A binder for this site must pair with the exposed backbone of a set of strands while accommodating a patchwork of side chains: arginines beside glutamates, with small polar and nonpolar residues between them. The target is a mannose-6-phosphate isomerase-like protein of the cupin superfamily, from Alphaproteobacteria, and the binder is a nanobody. Every structure and outcome here comes from computation, and no affinity has been measured.

The target sequence, which may be one domain of the protein, is: MRLLLALAGGSLAHFELPAGAVSHAVTHRTVEELWYVVAGAARLWRRAGSEERIEPLAPGTAVTIPLGTAFQFRAEGDEPFAFVAVTMPPWPGADEAVAVEGPWTATVSAGR

The starting nanobody is: QVQLVESGGGLVQAGGSLKVSCAASGRPVSSLVMAWFRQAPGKEREFVSGIYLGGYTLYADSVKGRFTISRDNTKNTVSLQMDSLKPEDTAVYYCAASIFAYSDNIRPSDYDYWGQGTQVTVSS

Computed backbone of the complex, before any changes:
């Protein structure tokens, strides 16, 4: 994750996965997010309580990550997957993401 | 868990008005994406109108200017005021809800919770 900008109410970040990579499954302690996909394709898993979905992501797709949502995403195809995200409140740092169990085995190093 | 109960359906003459309401329980309507869908006999369920957490509203082209969606956070309800009704508006009207949003949220698969529906019949 690369932080780009911030205001008092939120942060703007750029996220990128290498082609075919799988993120860690996480939940956030304090932030909710809006995503806008800018490149590549992915699948997104989201769970909140008993609600659970897996949905395709492509450029122009927008999604919400409500507070307390467990989520994981995996890049599909031969290109890197990238999105911009707004975090609300502003991104607080490395302790924000908490590991959870997700549907896929992560392939990326430690981090978000 | 979210439970949804529609009410207010009935028979109305063409050109008339009707209001259907959806009572939600389990979560505040302010924390949900809420929508109305309808299904006419022999047709697939189609999007009518939606209201998102921030109060932004969306309408199918066939109902724009005639239908108004509204939310009452105190009563925990979402309502659809239907004016200038036409026979082609005859359908079962369903309330739907979701915690998550996915782009414009106009597909039935975008919603996890559904009411049982209320019949609206518009006679010519």
């Amino acid at each position: 994750m690369r932080l780009l900008l911030a205001l008092a109410g939120g942060s703007l970040a750029h996220f990128e996965l290498p082609a075919g990579a799988v993120s860690h499954a996480v939940t956030h302690r304090t932030v909710e997010e809006l995503w806008y996909v800018v490149a590549g394709a992915a699948r997104l898993w989201r769970r909140a309580g008993s609600e659970e979905r897996i949905e395709p992501l492509a450029p122009g797709t927008a999604v919400t990550i409500p507070l307390g949502t467990a989520f994981q995403f995996r890049a599909e195809g031969d290109e890197p997957f990238a999105f911009v995200a707004v975090t609300m409140p502003p991104w607080p740092g490395a302790d924000e993401a908490v590991a959870v169990e997700g549907p896929w085995t992560a392939t990326v190093s430690a981090g978000r | 868990q979210v439970q949804l109960v529609e009410s207010g359906g009935g028979l109305v003459q063409a050109g008339g008005s009707l209001k259907v309401s959806c009572a939600a329980s389990g979560r505040p309507v302010s924390s949900l994406v809420m929508a109305w869908f309808r299904q006419a006999p022999g047709k697939e369920r189609e999007f009518v109108s939606g209201i998102y957490l921030g109060g932004y509203t969306l309408y199918a082209d066939s109902v724009k200017g005639r239908f108004t969606i509204s939310r009452d956070n105190t009563k925990n309800t979402v309502s659809l005021q239907m004016d200038s009704l036409k026979p082609e508006d005859t359908a079962v009207y369903y309330c739907a809800a979701s915690i998550f949003a996915y782009s414009d949220n106009i597909r039935p698969s975008d919603y996890d919770y559904w009411g049982q529906g209320t019949q609206v019949t518009v006679s010519s």

Numbering runs sequentially along each chain, without an antibody numbering scheme. The nanobody initially binds almost entirely through CDR3. Its Phe100 lies against the target's Arg46, Arg47, Ala48, Glu51, Arg53, Pro66 and Thr69, while its Ala101 and Ser103 make backbone hydrogen bonds with the target's Thr64 and Ala62. Each candidate carries one or more changes to the nanobody and is compared with the parent, the best design so far.

The first candidate combines I99K, Y102R and D110V, all in CDR3, and predicted affinity falls sharply. In the parent, Ile99 rests on the target's Glu51, Tyr102 covers its Glu55, Pro56, Thr61 and Val63, and the backbone of Asp110 hydrogen-bonds to its Arg53. Positive charges might seem to suit the glutamates, but they replace useful packing surfaces. No reliable pose emerges, and blame cannot be divided among the changes.

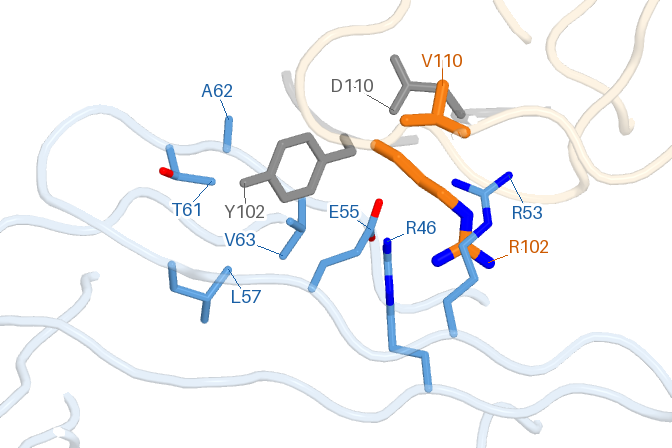
Y102R and D110V laid onto the parent's pose near target Arg53, Glu55 and Val63, with old side chains gray, new ones orange and target residues blue. These views use one predicted model apiece and draw its polar contacts as dashes; the description keeps to bonds found in a majority of the models.

With S98V, S109L and Y111T, the nanobody is expected to be a much weaker binder. Its Ser98 hydrogen-bonds to the target's Arg53 in the parent, whereas Ser109 and Tyr111 only graze that residue. Valine cannot supply the side-chain bond, but the complex is too uncertain to show whether this or altered loop shape matters more.

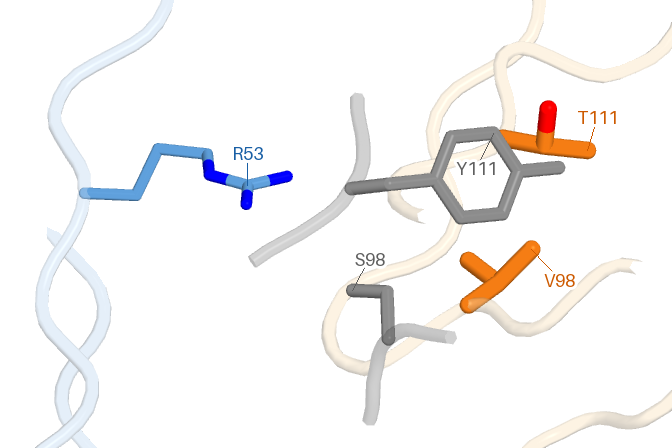
S98V and Y111T beside target Arg53.

Y102I alone is expected to hurt. Besides packing across the target's strands, the parent's tyrosine hydrogen-bonds to the backbone of the target's Pro56. Isoleucine is shorter and has no hydroxyl, which may be costly in this parent, though no dependable pose is available to confirm it.

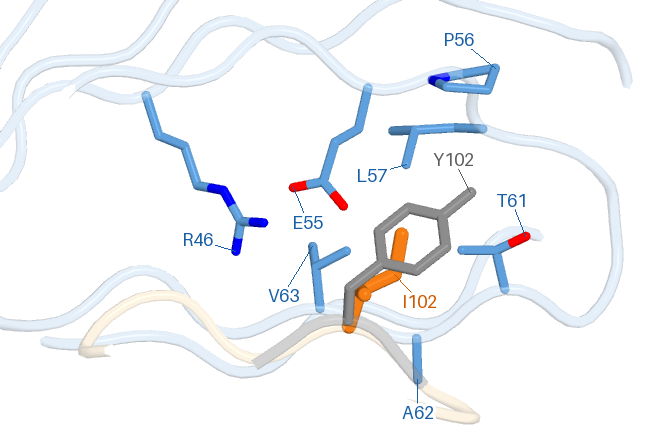
Y102I among target Glu55, Pro56, Thr61 and Val63.

Predicted affinity drops steeply with Y111W, and the binding mode becomes uncertain. The nanobody's Tyr111 scarcely meets the target's Arg53, so direct contacts do not explain the loss. The larger ring may disturb the way CDR3 folds.

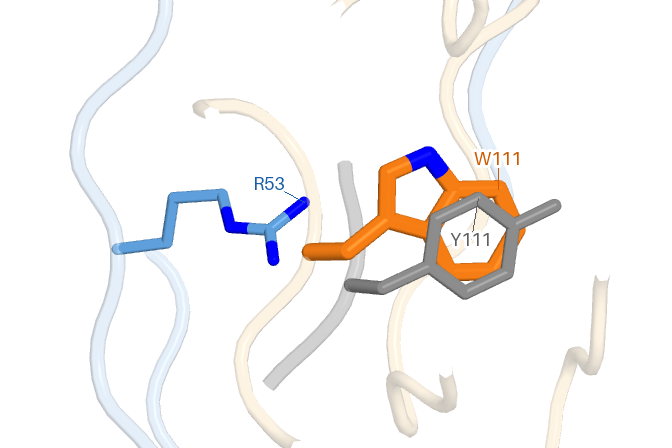
Y111W next to target Arg53.

D110K is expected to weaken binding greatly. The nanobody's Asp110 sits near the like-charged Glu55 of the target, making a charge reversal look attractive. Yet its backbone also bonds to the target's Arg53, and lysine may simply trade one repulsion for another. The model finds no convincing arrangement for this candidate.

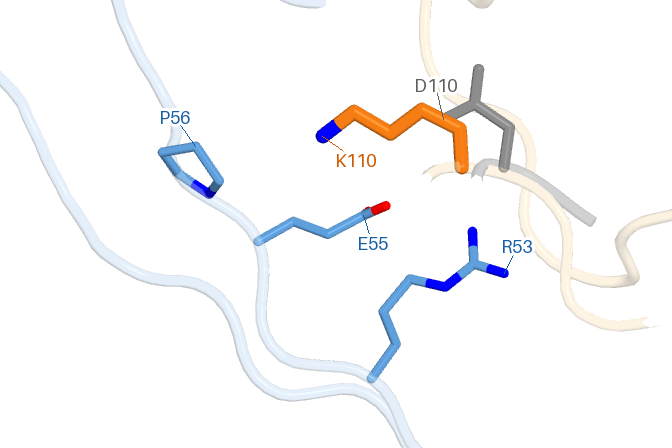
D110K near target Arg53, Glu55 and Pro56.

Together, S98A, D110E and Y113W leave predicted affinity about level, so the parent stays. Ala98 loses the serine's bond to the target's Arg53, and Trp113 packs on the target's Glu51 without the tyrosine's hydrogen bond. Glu110 keeps the backbone bond to Arg53 and is no longer close to the target's Glu55, while the nanobody's Tyr111 gains a backbone bond to Arg53. These losses and gains may cancel.

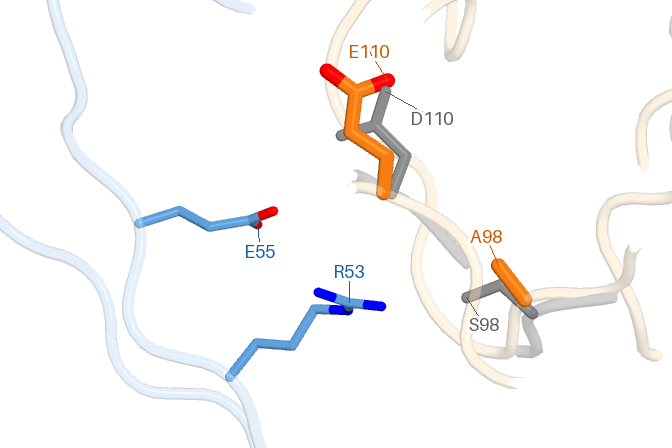
D110E and S98A near target Arg53 and Glu55.

A far weaker binder is predicted from Y102W, S109R and Y111H. Tryptophan puts a bulkier ring where Tyr102 packs and bonds to the target's Pro56, and arginine brings positive charge to a position skirting the target's Arg53. Either could be unfavorable, as could histidine at 111, but without a trustworthy pose the cause stays open.

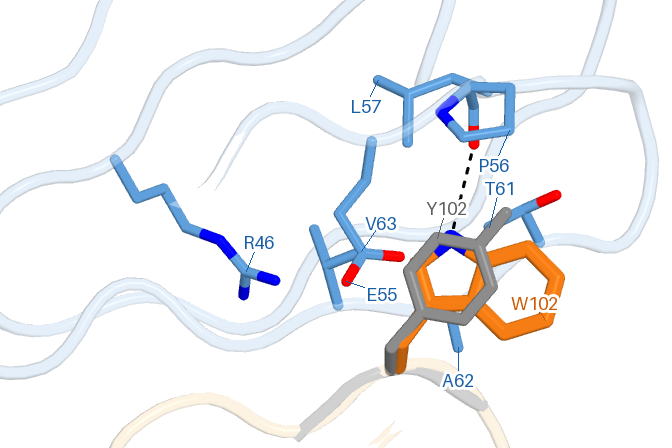
Y102W facing target Glu55, Pro56, Thr61 and Val63.

F100Y is expected to hurt badly. The change adds only a hydroxyl to the ring that nestles among the target's Arg46, Ala48, Arg53, Pro66 and their neighbors, yet no well-defined complex results. The space probably lacks room for that group, or a partner to compensate for taking it out of water.

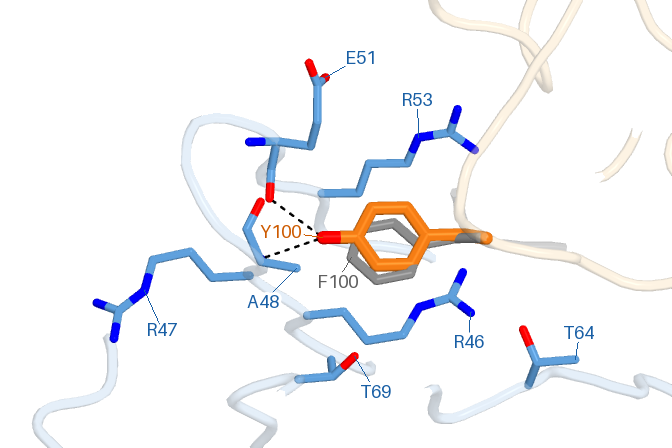
F100Y surrounded by target Arg46, Ala48, Glu51, Arg53 and Thr69.

Y113I makes little difference to predicted affinity and is not kept. The parent's Tyr113 packs on and hydrogen-bonds to the target's Glu51, while isoleucine makes no lasting contact. These interactions apparently contribute little, so a visible hydrogen bond need not be a valuable one.

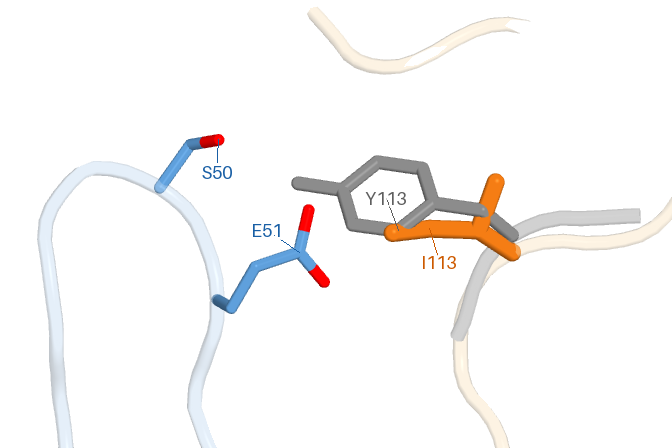
Y113I beside target Ser50 and Glu51.

Predicted affinity plunges with F100E. Glutamate could in principle pair with the target's arginines, but it gives up the phenyl ring's broad packing and brings negative charge near the target's Glu51. The pose is again unresolved. Both replacements suggest that this position needs a nonpolar shape despite its charged surroundings.

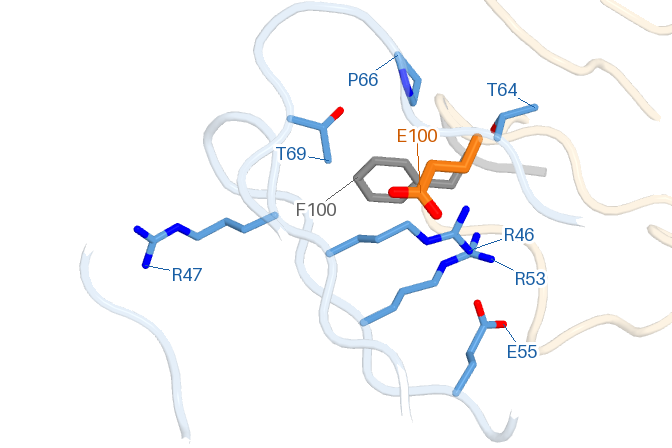
F100E laid onto the parent's pose among target Arg46, Arg47, Arg53 and Pro66.

D112Y raises predicted affinity greatly, and this candidate becomes the parent. Asp112 forms a salt bridge with the target's Arg53 but lies close to its Glu51. Tyrosine removes that like-charge pairing, packs on the target's Ser50 and Glu51, and hydrogen-bonds to the Ser50 backbone. The nanobody's Ser98 and the backbone of its Ile99 now bond to Glu51, although Tyr113 no longer does, and Ile99 also reaches the target's Ala48. Closer fit around Glu51 seems to outweigh the lost salt bridge.

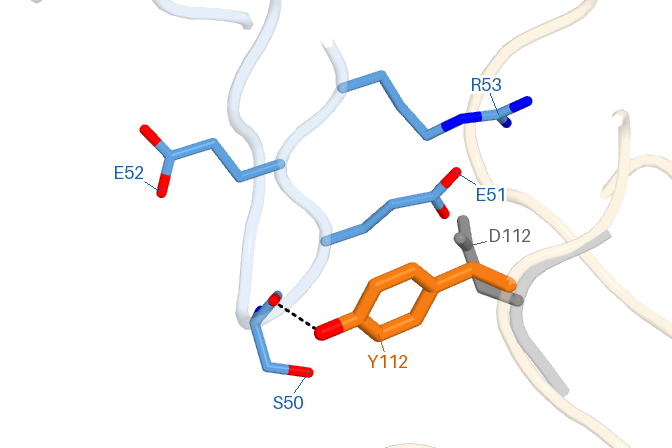
D112Y alongside target Ser50, Glu51 and Arg53.

Y112N is expected to give a weaker binder than this new parent. Asparagine still packs on the target's Glu51 and adds a hydrogen bond to its Arg53, but the tyrosine's contacts with the target's Ser50 disappear, as does the bond from the nanobody's Gln1 to that serine. Neutrality alone thus appears insufficient, and the tyrosine's reach probably matters.

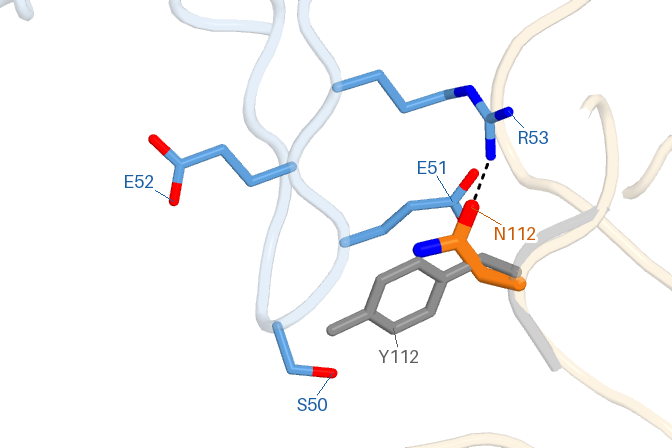
Y112N alongside target Ser50, Glu51 and Arg53.

Predicted affinity falls when I99L, Y102I and R107G are combined. Leu99 preserves the contacts with the target's Ala48 and Glu51, and position 107 has no persistent contact before or after. Ile102 still packs on the target's Glu55, Thr61 and Val63 but lacks the bond to Pro56. Nearby, the nanobody's Ala101 stops packing on the target's Thr64, and its Ser103 starts packing on Ala62. No single change can be held responsible.

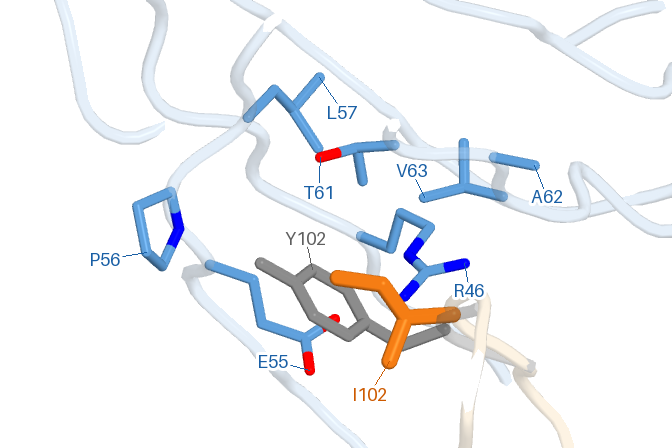
Y102I against target Glu55, Pro56, Thr61 and Val63.

The combination of S98A, Y111A and Y112N is expected to hurt severely. Ala98 cannot make the serine's bond to the target's Glu51, and Asn112 bonds to Glu51 but abandons the target's Ser50. Ala111, like the tyrosine, only brushes the target's Arg53. The nanobody's Ile99 loses its Ala48 packing and Glu51 bond, and its Gln1 releases Ser50. A new salt bridge from the nanobody's Arg107 to the target's Glu55 apparently cannot compensate for this loosening.

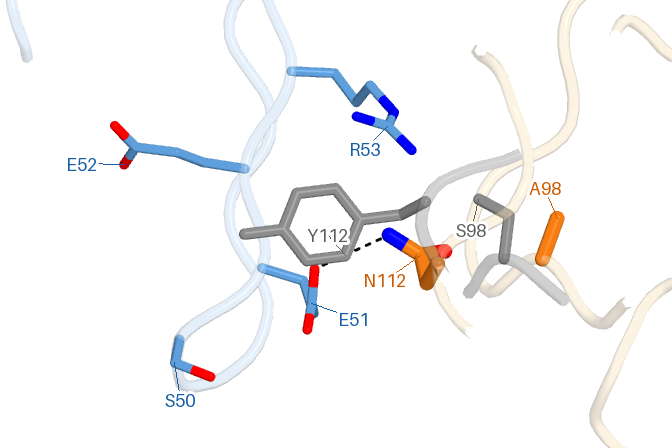
Y112N and S98A near target Ser50, Glu51 and Arg53.

With L53Q and Y56G in CDR2 and Y102I in CDR3, predicted affinity rises, and all three changes pass into the parent. Neither CDR2 position contacts the target consistently, before or after. Ile102 keeps the packing on the target's Glu55, Thr61 and Val63 without the Pro56 bond, while the nanobody's Gln1 loses its bond to Ser50 and its Ala101 loses packing on Thr64. These contacts do not explain the gain. Since Y102I is unfavorable in its earlier settings, the CDR2 changes may act indirectly, perhaps by letting CDR3 settle differently.

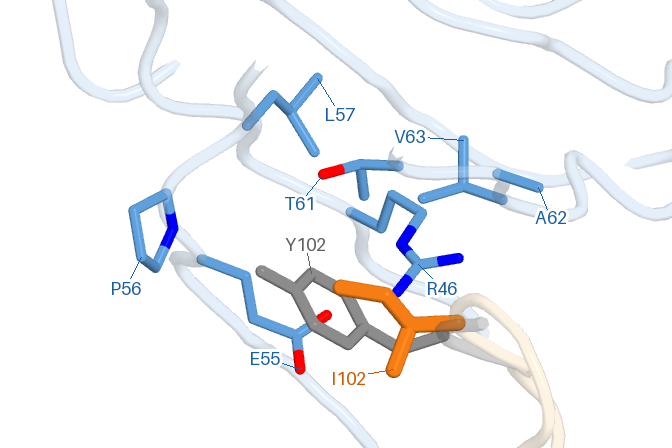
Y102I over target Glu55, Thr61, Ala62 and Val63.

Restoring aspartate with Y112D sends predicted affinity far down. The salt bridge to the target's Arg53 returns, along with the nanobody's Tyr113 bond to Glu51 and some packing by its Ala101 and Ser103. However, position 112 loses its hold on the target's Ser50 and Glu51, the nanobody's Ser98 and Ile99 lose their bonds to Glu51, and Ile99 leaves Ala48. This reversal supports the tyrosine's value in a second background.

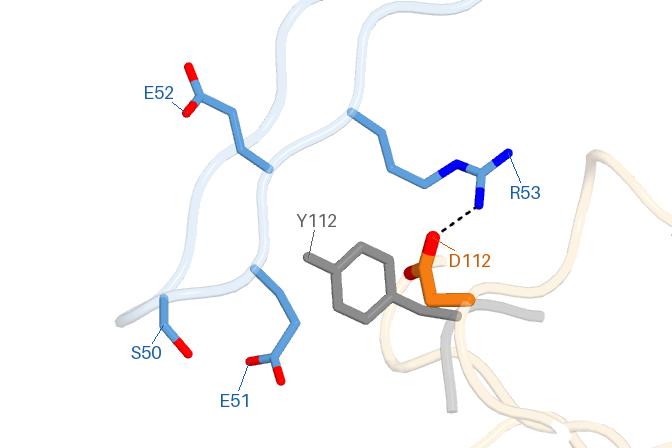
Y112D beside target Ser50, Glu51 and Arg53.

The candidate carrying I99L, I102V and Y111N is expected to bind much more weakly, and it has no reliable pose. Valine offers less surface than Ile102 for the target's Glu55, Thr61 and Val63, leucine reshapes the side chain against its Ala48 and Glu51, and asparagine removes the ring at 111. Their separate effects are unknown.

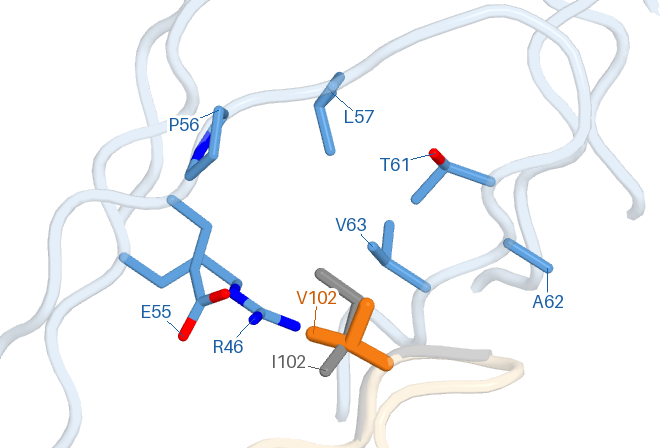
I102V opposite target Glu55, Thr61 and Val63.

Predicted affinity holds roughly steady with I99N, leaving the parent in place. Asparagine retains the packing on the target's Ala48 and the backbone bond to its Glu51, and exchanges packing on Glu51 for another hydrogen bond. The trade appears even, suggesting that this position can accept a polar side chain.

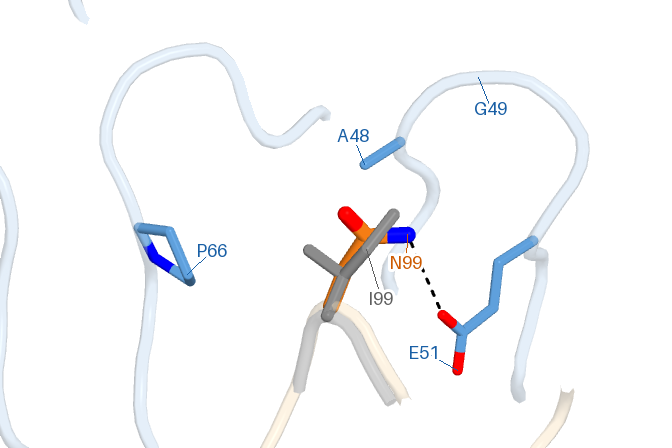
I99N near target Ala48, Glu51 and Pro66.

S103T, Y111R and Y112F together are expected to make a much weaker binder. Thr103 keeps the serine's bonds to the target's Ala62 and adds packing, while Arg111 bonds to the backbone of the target's Glu52. Phe112, lacking the hydroxyl, leaves the target's Ser50 and Glu51 for Arg53, and the nanobody's Asp110 loses its backbone bond to that arginine and moves away from Glu55. The rearrangement plausibly accounts for the loss, but no change is isolated.

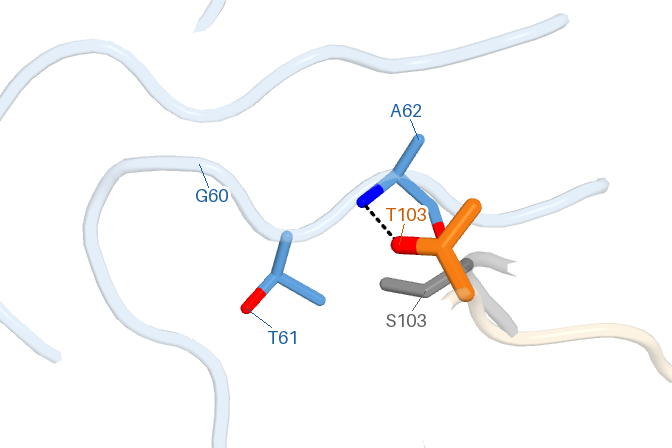
S103T beside target Gly60, Thr61 and Ala62.

The best design overall carries L53Q, Y56G, Y102I and D112Y. It has a confidently modelled interface and is predicted to bind far more strongly than the starting nanobody.

Its sequence is: QVQLVESGGGLVQAGGSLKVSCAASGRPVSSLVMAWFRQAPGKEREFVSGIYQGGGTLYADSVKGRFTISRDNTKNTVSLQMDSLKPEDTAVYYCAASIFAISDNIRPSDYYYWGQGTQVTVSS

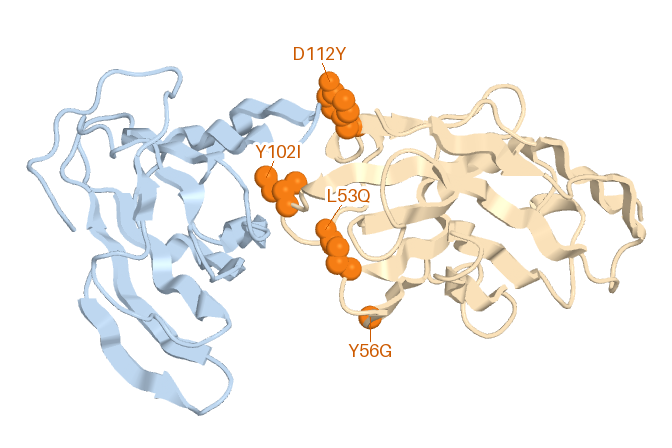
The whole final complex, with the target pale blue, the nanobody pale orange and side chains that differ from the start shown as orange spheres.

For this target, the predictions favor a CDR3 that places phenylalanine at 100, among the target's Arg46, Ala48, Arg53 and Pro66, and pairs with the target's Thr64 and Ala62 through the backbone of Ala101 and Ser103. They favor tyrosine at 112, packing on the target's Glu51 and bonding to the backbone of Ser50, supported by Ser98 and the backbone of residue 99. Position 102 appears to need a substantial packing side chain over the target's Glu55, Thr61 and Val63, with isoleucine favored only alongside the CDR2 changes. An acidic residue at 110 is compatible with the backbone bond to the target's Arg53, and positions 99 and 113 show some tolerance.

The predictions argue against tyrosine or glutamate at 100, lysine at 110, and aspartate or asparagine at 112. They also counsel keeping Tyr111 despite its slight contact: every candidate replacing it fares much worse, although only tryptophan is tested alone. On this charged surface, the models tend to reward close packing and backbone hydrogen bonds more than added charge pairs.